Side-chain edits in a minibinder directed at an ABC transporter protein

The target was the ATP-binding protein of a daunorubicin resistance ABC transporter from Ligilactobacillus.

Target sequence, possibly a single domain of the protein: MGLGLVTQKAIYKILRAENQQNKTTIVTTSHYVKDMEQLADRLLILNQGALIFDDDCDQLVNNLVTRKLFDVEYLAKGQIVKVTWSAAELFSKVAELEPENVLTIKQRGVSLEELISQLIEEAR

Starting sequence of the 71-residue binder: MSEEERRREVLELYKRISKKLEGELELHFYSGGTFDIIARIKDKDGNPKLIYLEHKLSDDPERIYEEVMNN

The predicted pose of the binder on its target:
């Protein structure tokens, strides 16, 4: 309840900043900005005319915690290379590396910016 | 089993844990045939919990899996 309201405000602030930087259009059905406890809000996110998200705001939050990214460090030509890979590509890309060159793999959740990027890629 | 094959087993172990674990999960390989698995999860009460395991490549992956998943 109170935590849900704070979370929704934070997400909305981040989405507006993303809109300004990446030409992402955000549409919500909520008319009650001051009363964010109305949980019927539909959130539509369009990127350059393509619909990339169409669900409740709670589902956006769920994506942030359930989606995964992997920060990988490996040796190439005597240098440490740092990359971030999705769950879908992680193990195929790791399999392309000699095992002795894999140094670190760190699983983490995603930022809103990373989620938007993933949604755009999935819509293609 | 070669060191290369043992490292591949550890990578497969990491994959198995990753598929089941909610939270942060790190794998660090070191020279000398050791590695760390570090998990930052929440216990059943929602409190932060740190699982830190140091193992040799020769150690049994199934035992390590159980140490992470049953802790």
């Amino acid at each position: 309840m109170g935590l849900g309201l704070v979370t929704q405000k934070a997400i909305y602030k981040i989405l507006r900043a993303e809109n300004q930087q990446n030409k992402t259009t955000i549409v919500t059905t909520s008319h009650y900005v001051k009363d964010m406890e109305q949980l019927a809000d539909r959130l539509l996110i369009l990127n350059q005319g393509a619909l990339i998200f169409d669900d409740d705001c709670d589902q956006l939050v769920n994506n942030l915690v359930t989606r995964k990214l992997f920060d990988v460090e490996y040796l190439a030509k005597g240098q440490i290379v740092k990359v971030t890979w999705s769950a879908a590509e992680l193990f195929s890309k790791v399999a392309e590396l000699e095992p002795e060159n894999v140094l670190t793999i760190k699983q983490r959740g995603v930022s809103l910016e990373e989620l938007i990027s993933q949604l755009i890629e999935e819509a293609r | 089993m070669s060191e290369e094959e043992r490292r591949r087993e550890v990578l497969e172990l990491y994959k198995r844990i990753s598929k089941k674990l909610e939270g942060e999960l790190e794998l660090h390989f070191y020279s000398g045939g050791t590695f760390d698995i570090i998990a930052r999860i929440k216990d059943k009460d929602g409190n932060p919990k740190l699982i830190y395991l140091e193992h040799k490549l020769s150690d049994d992956p199934e035992r390590i899996y159980e140490e992470v998943m049953n802790n």

All structures and changes in binding described here were computed, and none was measured.

The first step combined Arg7Leu and Phe29Tyr, and predicted affinity was severely compromised. In the starting binder, Arg7 of the first helix lay against target Pro99 and Glu100, while Phe29 of the first strand touched target Val102 and paired its backbone with that of Leu103. The variant could not be placed reliably on the target, and the damage could not be assigned to either edit. The starting design remained the incumbent, the best design so far.

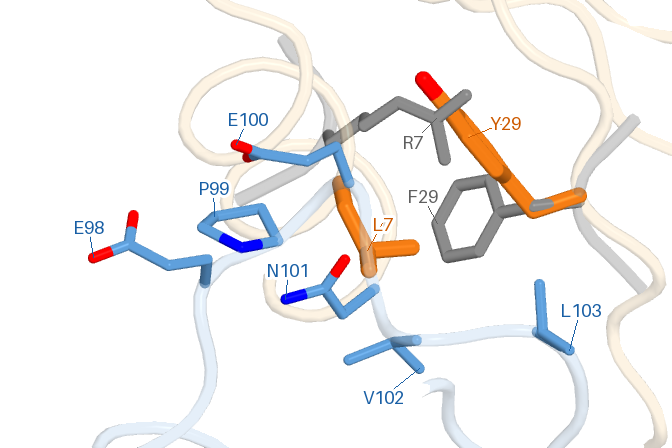
Arg7Leu and Phe29Tyr overlaid on the earlier pose beside target Glu98 to Leu103, with old side chains in gray, new ones in orange and target residues in blue. Here and below, any dashes link polar atoms that lie close in one sampled model; the text follows the consensus of the predictions, so the two can differ.

With Asn71Glu, the modelled association seemed to hold. Neither the amide nor the acid made a lasting contact with the target from the binder's C terminus. Binder Leu27 gained packing against target Ile105 without evident benefit, and the edit was not kept.

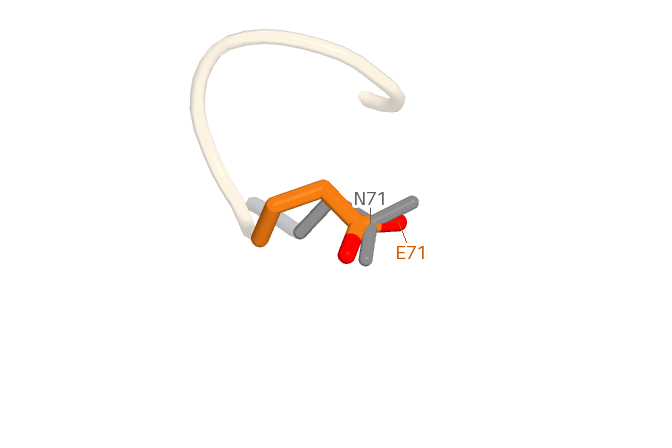
Asn71Glu, with no target residue near enough to be drawn.

The model suggested that Lys19Glu and Gly23Tyr together left affinity higher than before. Lys19, in the binder's first helix, had grazed target Lys68, whereas Glu19 made no persistent contact. In the following loop, Tyr23 kept the backbone hydrogen bond that glycine had made to target Gln107. Removing a positive charge near Lys68 or stiffening the loop may have helped, but the contacts did not settle the cause. Both edits were carried forward.

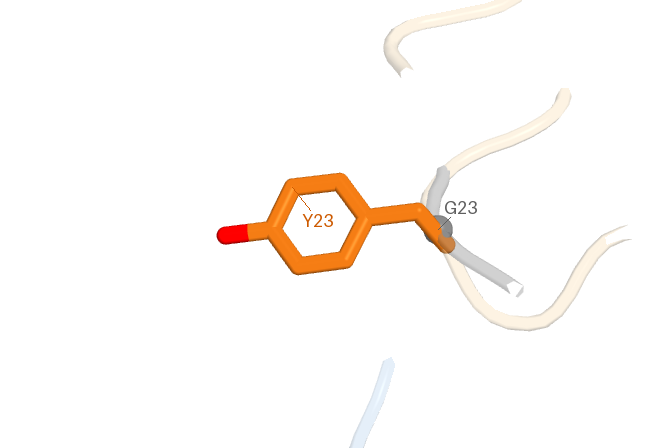
Gly23Tyr, with no target residue within drawing distance.

For Leu25Lys, the computed binding verdict was strongly unfavorable. Leu25, in the binder's first strand, had both packed against target Gln107 and paired with it backbone to backbone. The lysine variant yielded no dependable complex. A nonpolar side chain probably sheltered this strand pairing, and a charged group would be costly to withdraw from water in its place. The incumbent stood.

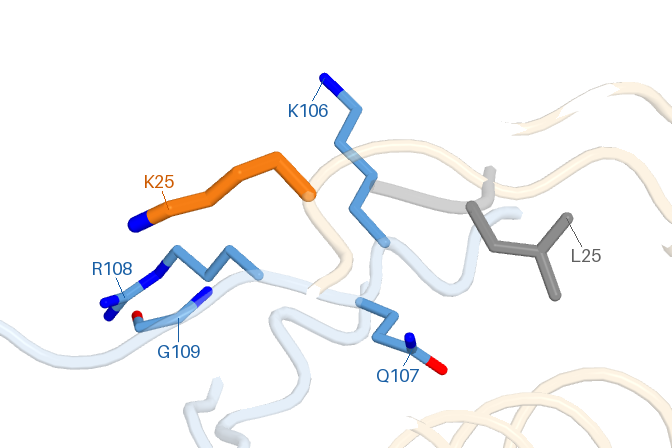
Leu25Lys overlaid on the earlier pose, beside target Lys106, Gln107, Arg108 and Gly109.

Once Leu21Ile was introduced, the incumbent was predicted to be outperformed as a binder. The backbone of this binder loop residue already formed a hydrogen bond to target Lys68, and with isoleucine it also reached Gln107. The change in side-chain shape may have settled the loop closer to the target. Although binder His28 lost its hydrogen bond to target Thr104, the variant became the incumbent.

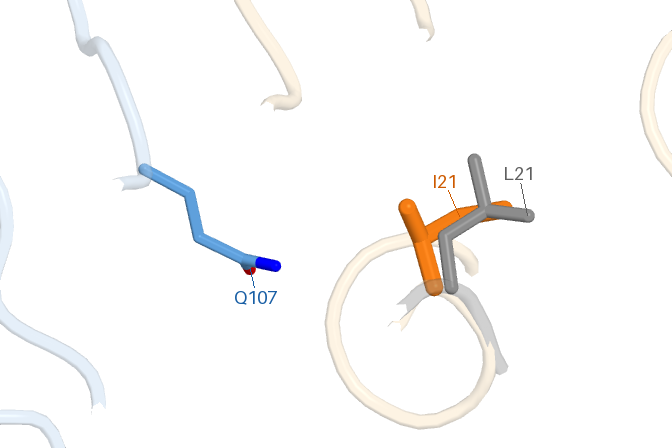
Leu21Ile beside target Gln107.

After Glu4Ser and Leu25Glu, predicted affinity fell sharply. Glu4, in the binder's first helix, had rested on target Pro99 near the like-charged Glu98, and binder Leu25 had lain against target Gln107. No trustworthy arrangement emerged for the variant, which was discarded. The result echoed Leu25Lys and suggested that position 25 tolerated neither charge, although a contribution from Ser4 could not be excluded.

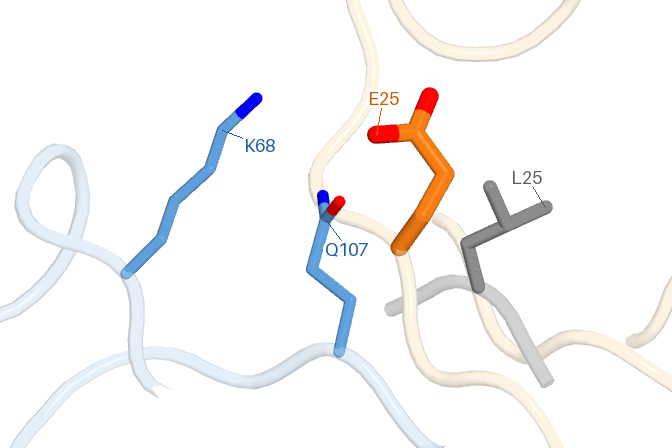
Leu25Glu overlaid on the earlier pose, with target Lys68 and Gln107.

With Glu4Ile and Leu11Trp, the modelled association seemed to deteriorate greatly. Binder Ile4 still touched target Pro99 and removed the like-charge pairing with Glu98. Further along the helix, Leu11 had touched target Val94, and tryptophan added Leu90, Phe91 and Ile105. Binder His28 also regained its hydrogen bond to target Thr104. However, binder Arg8 and Tyr14 lost their packing on target Pro99 and Phe91, respectively. The bulky indole may have won its contacts by displacing its neighbors, though its effect was not isolated. Neither edit was retained.

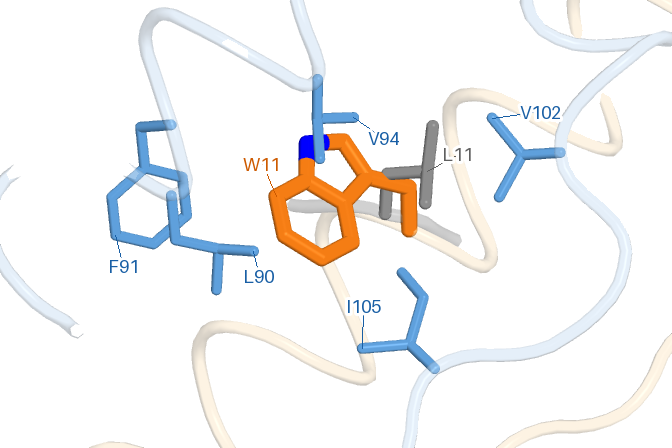
Leu11Trp among target Leu90, Phe91, Val94, Val102 and Ile105.

The model indicated that Arg8Ala with Leu11Met left affinity lower than before. Shortening binder Arg8 all but removed its contact with target Pro99, while Met11 kept target Val94 and extended to Pro99 and Val102. Binder Arg7 gained a hydrogen bond to the backbone of target Val102, and binder Leu27 packed against target Ile105. The loss of the arginine, or the cost of ordering a flexible methionine, may have outweighed these gains. The pair was set aside.

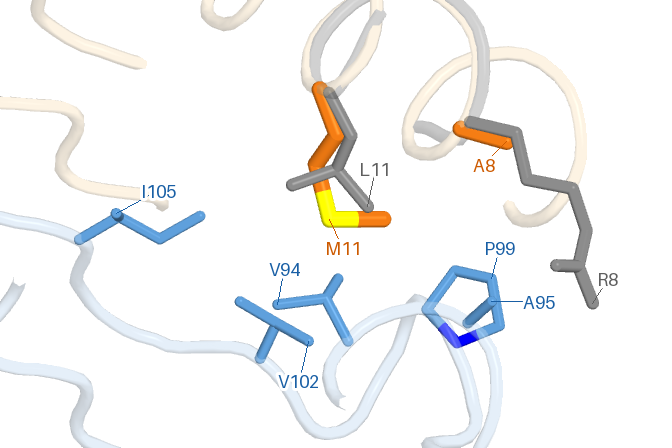
Arg8Ala and Leu11Met with target Val94, Ala95, Pro99, Val102 and Ile105.

For Glu66Asp, the predicted binding verdict was neutral. The edit shortened an acidic side chain in the binder's second helix, where neither residue engaged the target consistently. The incumbent kept Glu66.

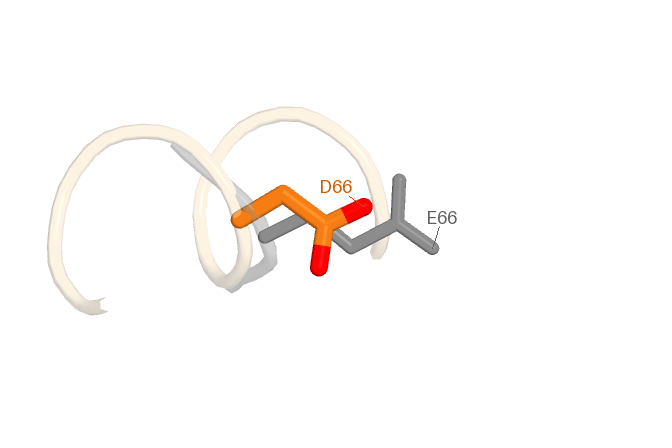
Glu66Asp, with no target residue close enough to show.

When Ile21Glu was tried, the incumbent was predicted to be by far the better binder. The loop residue lost its backbone hydrogen bonds to target Lys68 and Gln107. Binder Tyr14 also lost its bond to the backbone of Gln107, and binder Leu25 no longer packed on that residue. A new salt bridge from binder Glu26 to target Lys106 and a hydrogen bond from binder His28 to target Thr104 did not compensate. The carboxylate's preference for water may have drawn the loop away, showing how a side chain can matter even where the backbone makes the contacts.

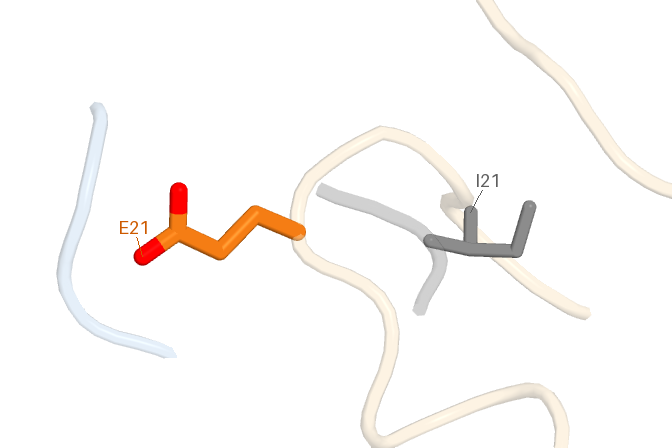
Ile21Glu, with the earlier binder overlaid on the new pose and no target residue near enough to be drawn.

Following Leu11Phe, computed affinity was compromised. The ring kept leucine's contact with target Val94 and added Phe91 and Ile105, and binder Leu27 also met Ile105. As in the tryptophan variant, however, binder Tyr14 lost its packing on target Phe91. This single edit strengthened the inference that an aromatic residue at position 11 competed with Tyr14 for space. Leu11 was retained.

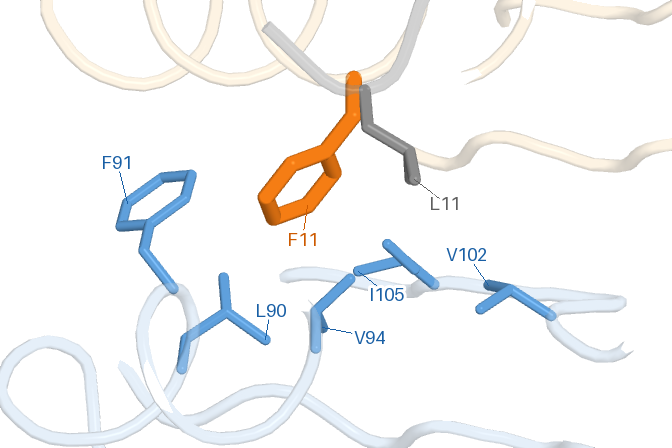
Leu11Phe among target Leu90, Phe91, Val94, Val102 and Ile105.

With Glu22Met and His28Ser, the predicted association appeared roughly unchanged. In the binder's loop, Glu22 had only brushed target Val65 and Gln107, whereas methionine settled against Thr66. In the strand, Ser28 exchanged histidine's packing on target Thr104 for glancing contact with Leu103 and Thr104, and binder Glu26 now leaned on Thr104. The effects were presumably small or offsetting, and neither edit was adopted.

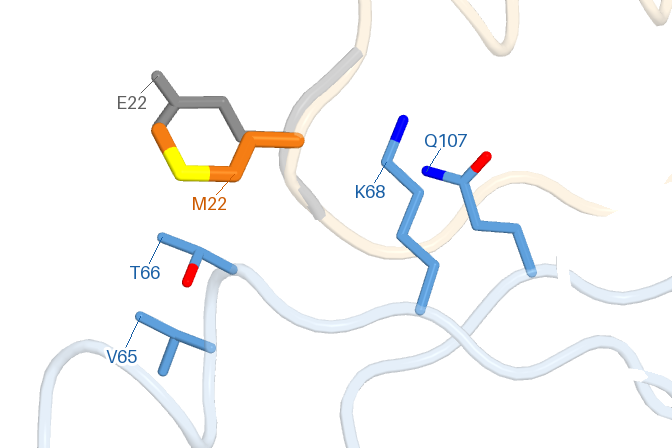
Glu22Met beside target Val65, Thr66, Lys68 and Gln107.

According to the model, Arg7Val left affinity far lower than before. Binder Arg7 had spanned target Pro99 and Glu100, but valine reached only Pro99. Binder Leu27 gained packing on target Ile105 and binder His28 a hydrogen bond to target Thr104, to no avail. Valine is short, uncharged and poorly suited to helices, any of which could have mattered opposite this acidic stretch of the target. The edit was rejected.

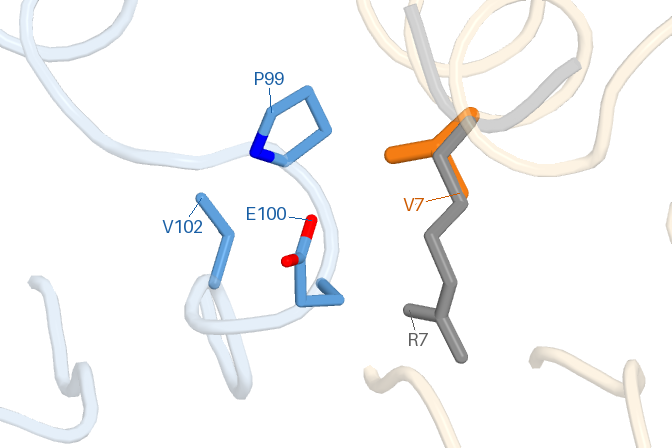
Arg7Val facing target Pro99, Glu100 and Val102.

For Arg7Tyr, the modelled binding verdict was unfavorable. Tyrosine preserved the packing against target Pro99 and Glu100, and binder Leu27 again touched target Ile105. The loss was smaller than with valine, which suggested that reach supplied part of arginine's value and that positive charge or flexibility supplied more. Arg7 stayed in place.

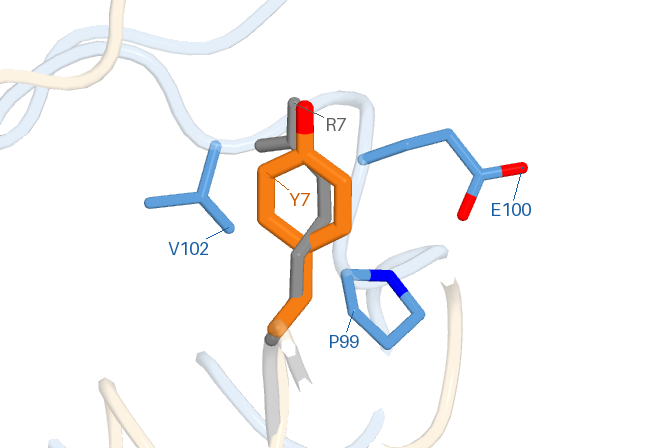
Arg7Tyr facing target Pro99, Glu100 and Val102.

Set against a variant carrying Tyr14Leu and His28Val, the incumbent was expected to remain much the better binder. From the binder's first helix, Tyr14 had nestled among target Phe70, Phe91 and Ile105 while hydrogen bonding to the backbone of Gln107. Binder His28 had rested on target Thr104. No credible bound position was found for the variant. Leucine lacks both the ring and the hydroxyl of tyrosine, which offered a plausible explanation, but the two edits were not tested separately.

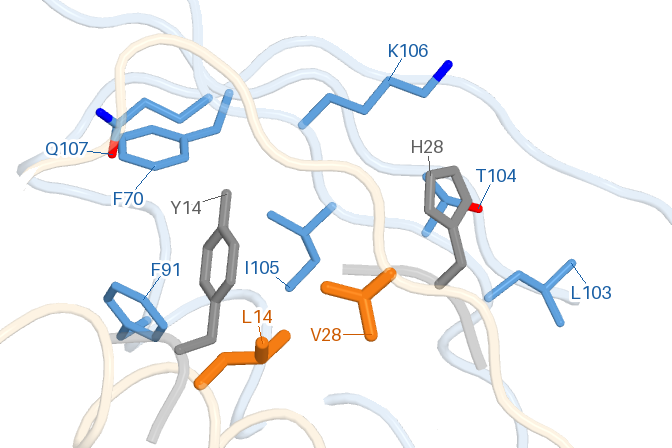
Tyr14Leu and His28Val overlaid on the earlier pose, with target Phe70, Phe91 and Leu103 to Gln107.

After Arg7Leu and Ile21Leu, predicted affinity was heavily compromised. Binder Arg7 had covered target Pro99 and Glu100, and the backbone of binder Ile21 had bonded to target Lys68 and Gln107. The variant's placement was too uncertain for new contacts to be read. Restoring Leu21 undid an earlier gain, but designs with that residue had formed defined complexes, so suspicion fell mainly on Leu7. Both edits were dropped.

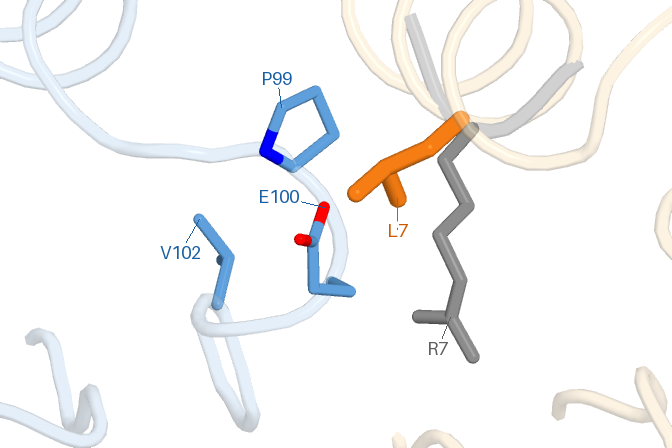
Arg7Leu overlaid on the earlier pose, near target Pro99, Glu100 and Val102.

With Ile21His and Asp36Lys, the modelled association seemed to improve. Binder His21 kept the loop's backbone hydrogen bonds to target Lys68 and Gln107. Position 36, in the binder's second strand, had no stable contact with the target before or after its charge was reversed. The contacts therefore did not explain the gain, and neither edit could be credited alone. Both entered the new incumbent.

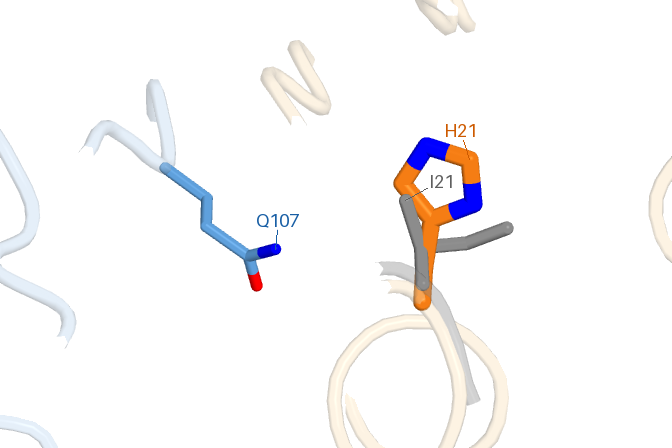
Ile21His beside target Gln107.

The model suggested that His28Ser alone left affinity about where it was. As before, serine merely skimmed target Leu103 and Thr104, while binder Glu26 took up packing on Thr104. The histidine side chain thus appeared dispensable, perhaps because its neighbor on the strand could cover the same surface. The edit offered no advantage and was not kept.

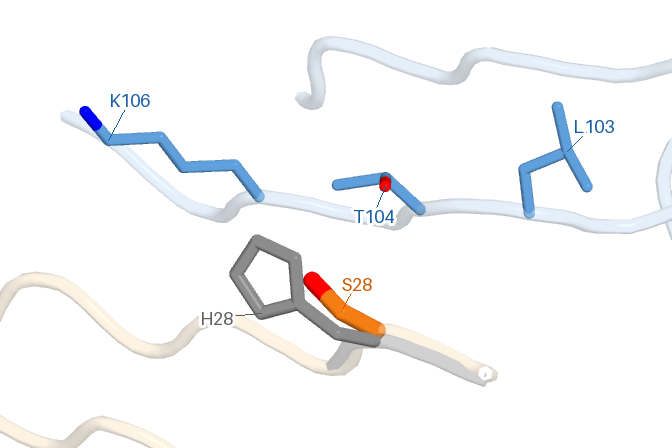
His28Ser with target Leu103, Thr104 and Lys106.

The best design overall was the incumbent established by Ile21His and Asp36Lys. It differed from the start by Lys19Glu, Leu21His, Gly23Tyr and Asp36Lys, and was predicted to bind far better, through an interface modelled with confidence.

Final binder sequence: MSEEERRREVLELYKRISEKHEYELELHFYSGGTFKIIARIKDKDGNPKLIYLEHKLSDDPERIYEEVMNN

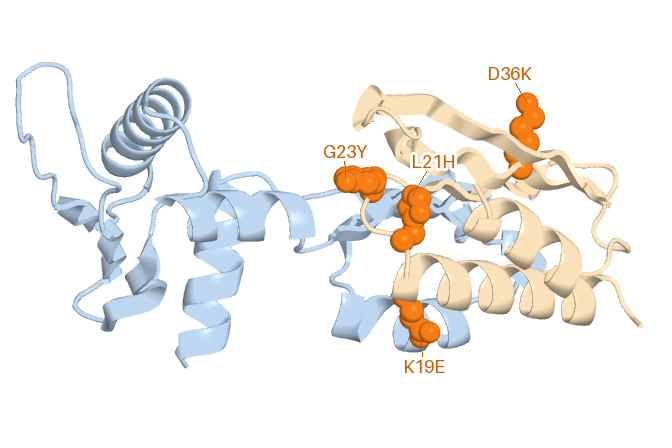
The whole final complex, with the target in pale blue, the binder in pale orange and the side chains that differ from the start as orange spheres.

Taken together, the predictions favored a binder that met this target with a strand, a helix and the loop between them. On the strand, binder Leu25, Leu27 and Phe29 paired their backbones with target Gln107, Ile105 and Leu103, respectively. Position 25 favored nonpolar leucine over a charged residue, whereas position 28 accepted either histidine or serine. On the helix, the preferred residues were a long, positive Arg7 against target Pro99 and Glu100, and a moderately sized aliphatic Leu11 against target Val94. The predictions also supported keeping binder Arg8 on target Pro99 and the aromatic, hydrogen-bonding Tyr14 among target Phe70, Phe91 and Ile105, although each was replaced only alongside another edit.

In the loop, the favored designs preserved backbone hydrogen bonds from binder position 21 to target Lys68 and Gln107, as isoleucine and histidine both allowed, and from binder position 23 to Gln107. The changes to avoid, by these predictions, were glutamate at position 21, charge at position 25, loss of arginine at position 7, and aromatic bulk at position 11, where added contacts came with the loss of existing ones.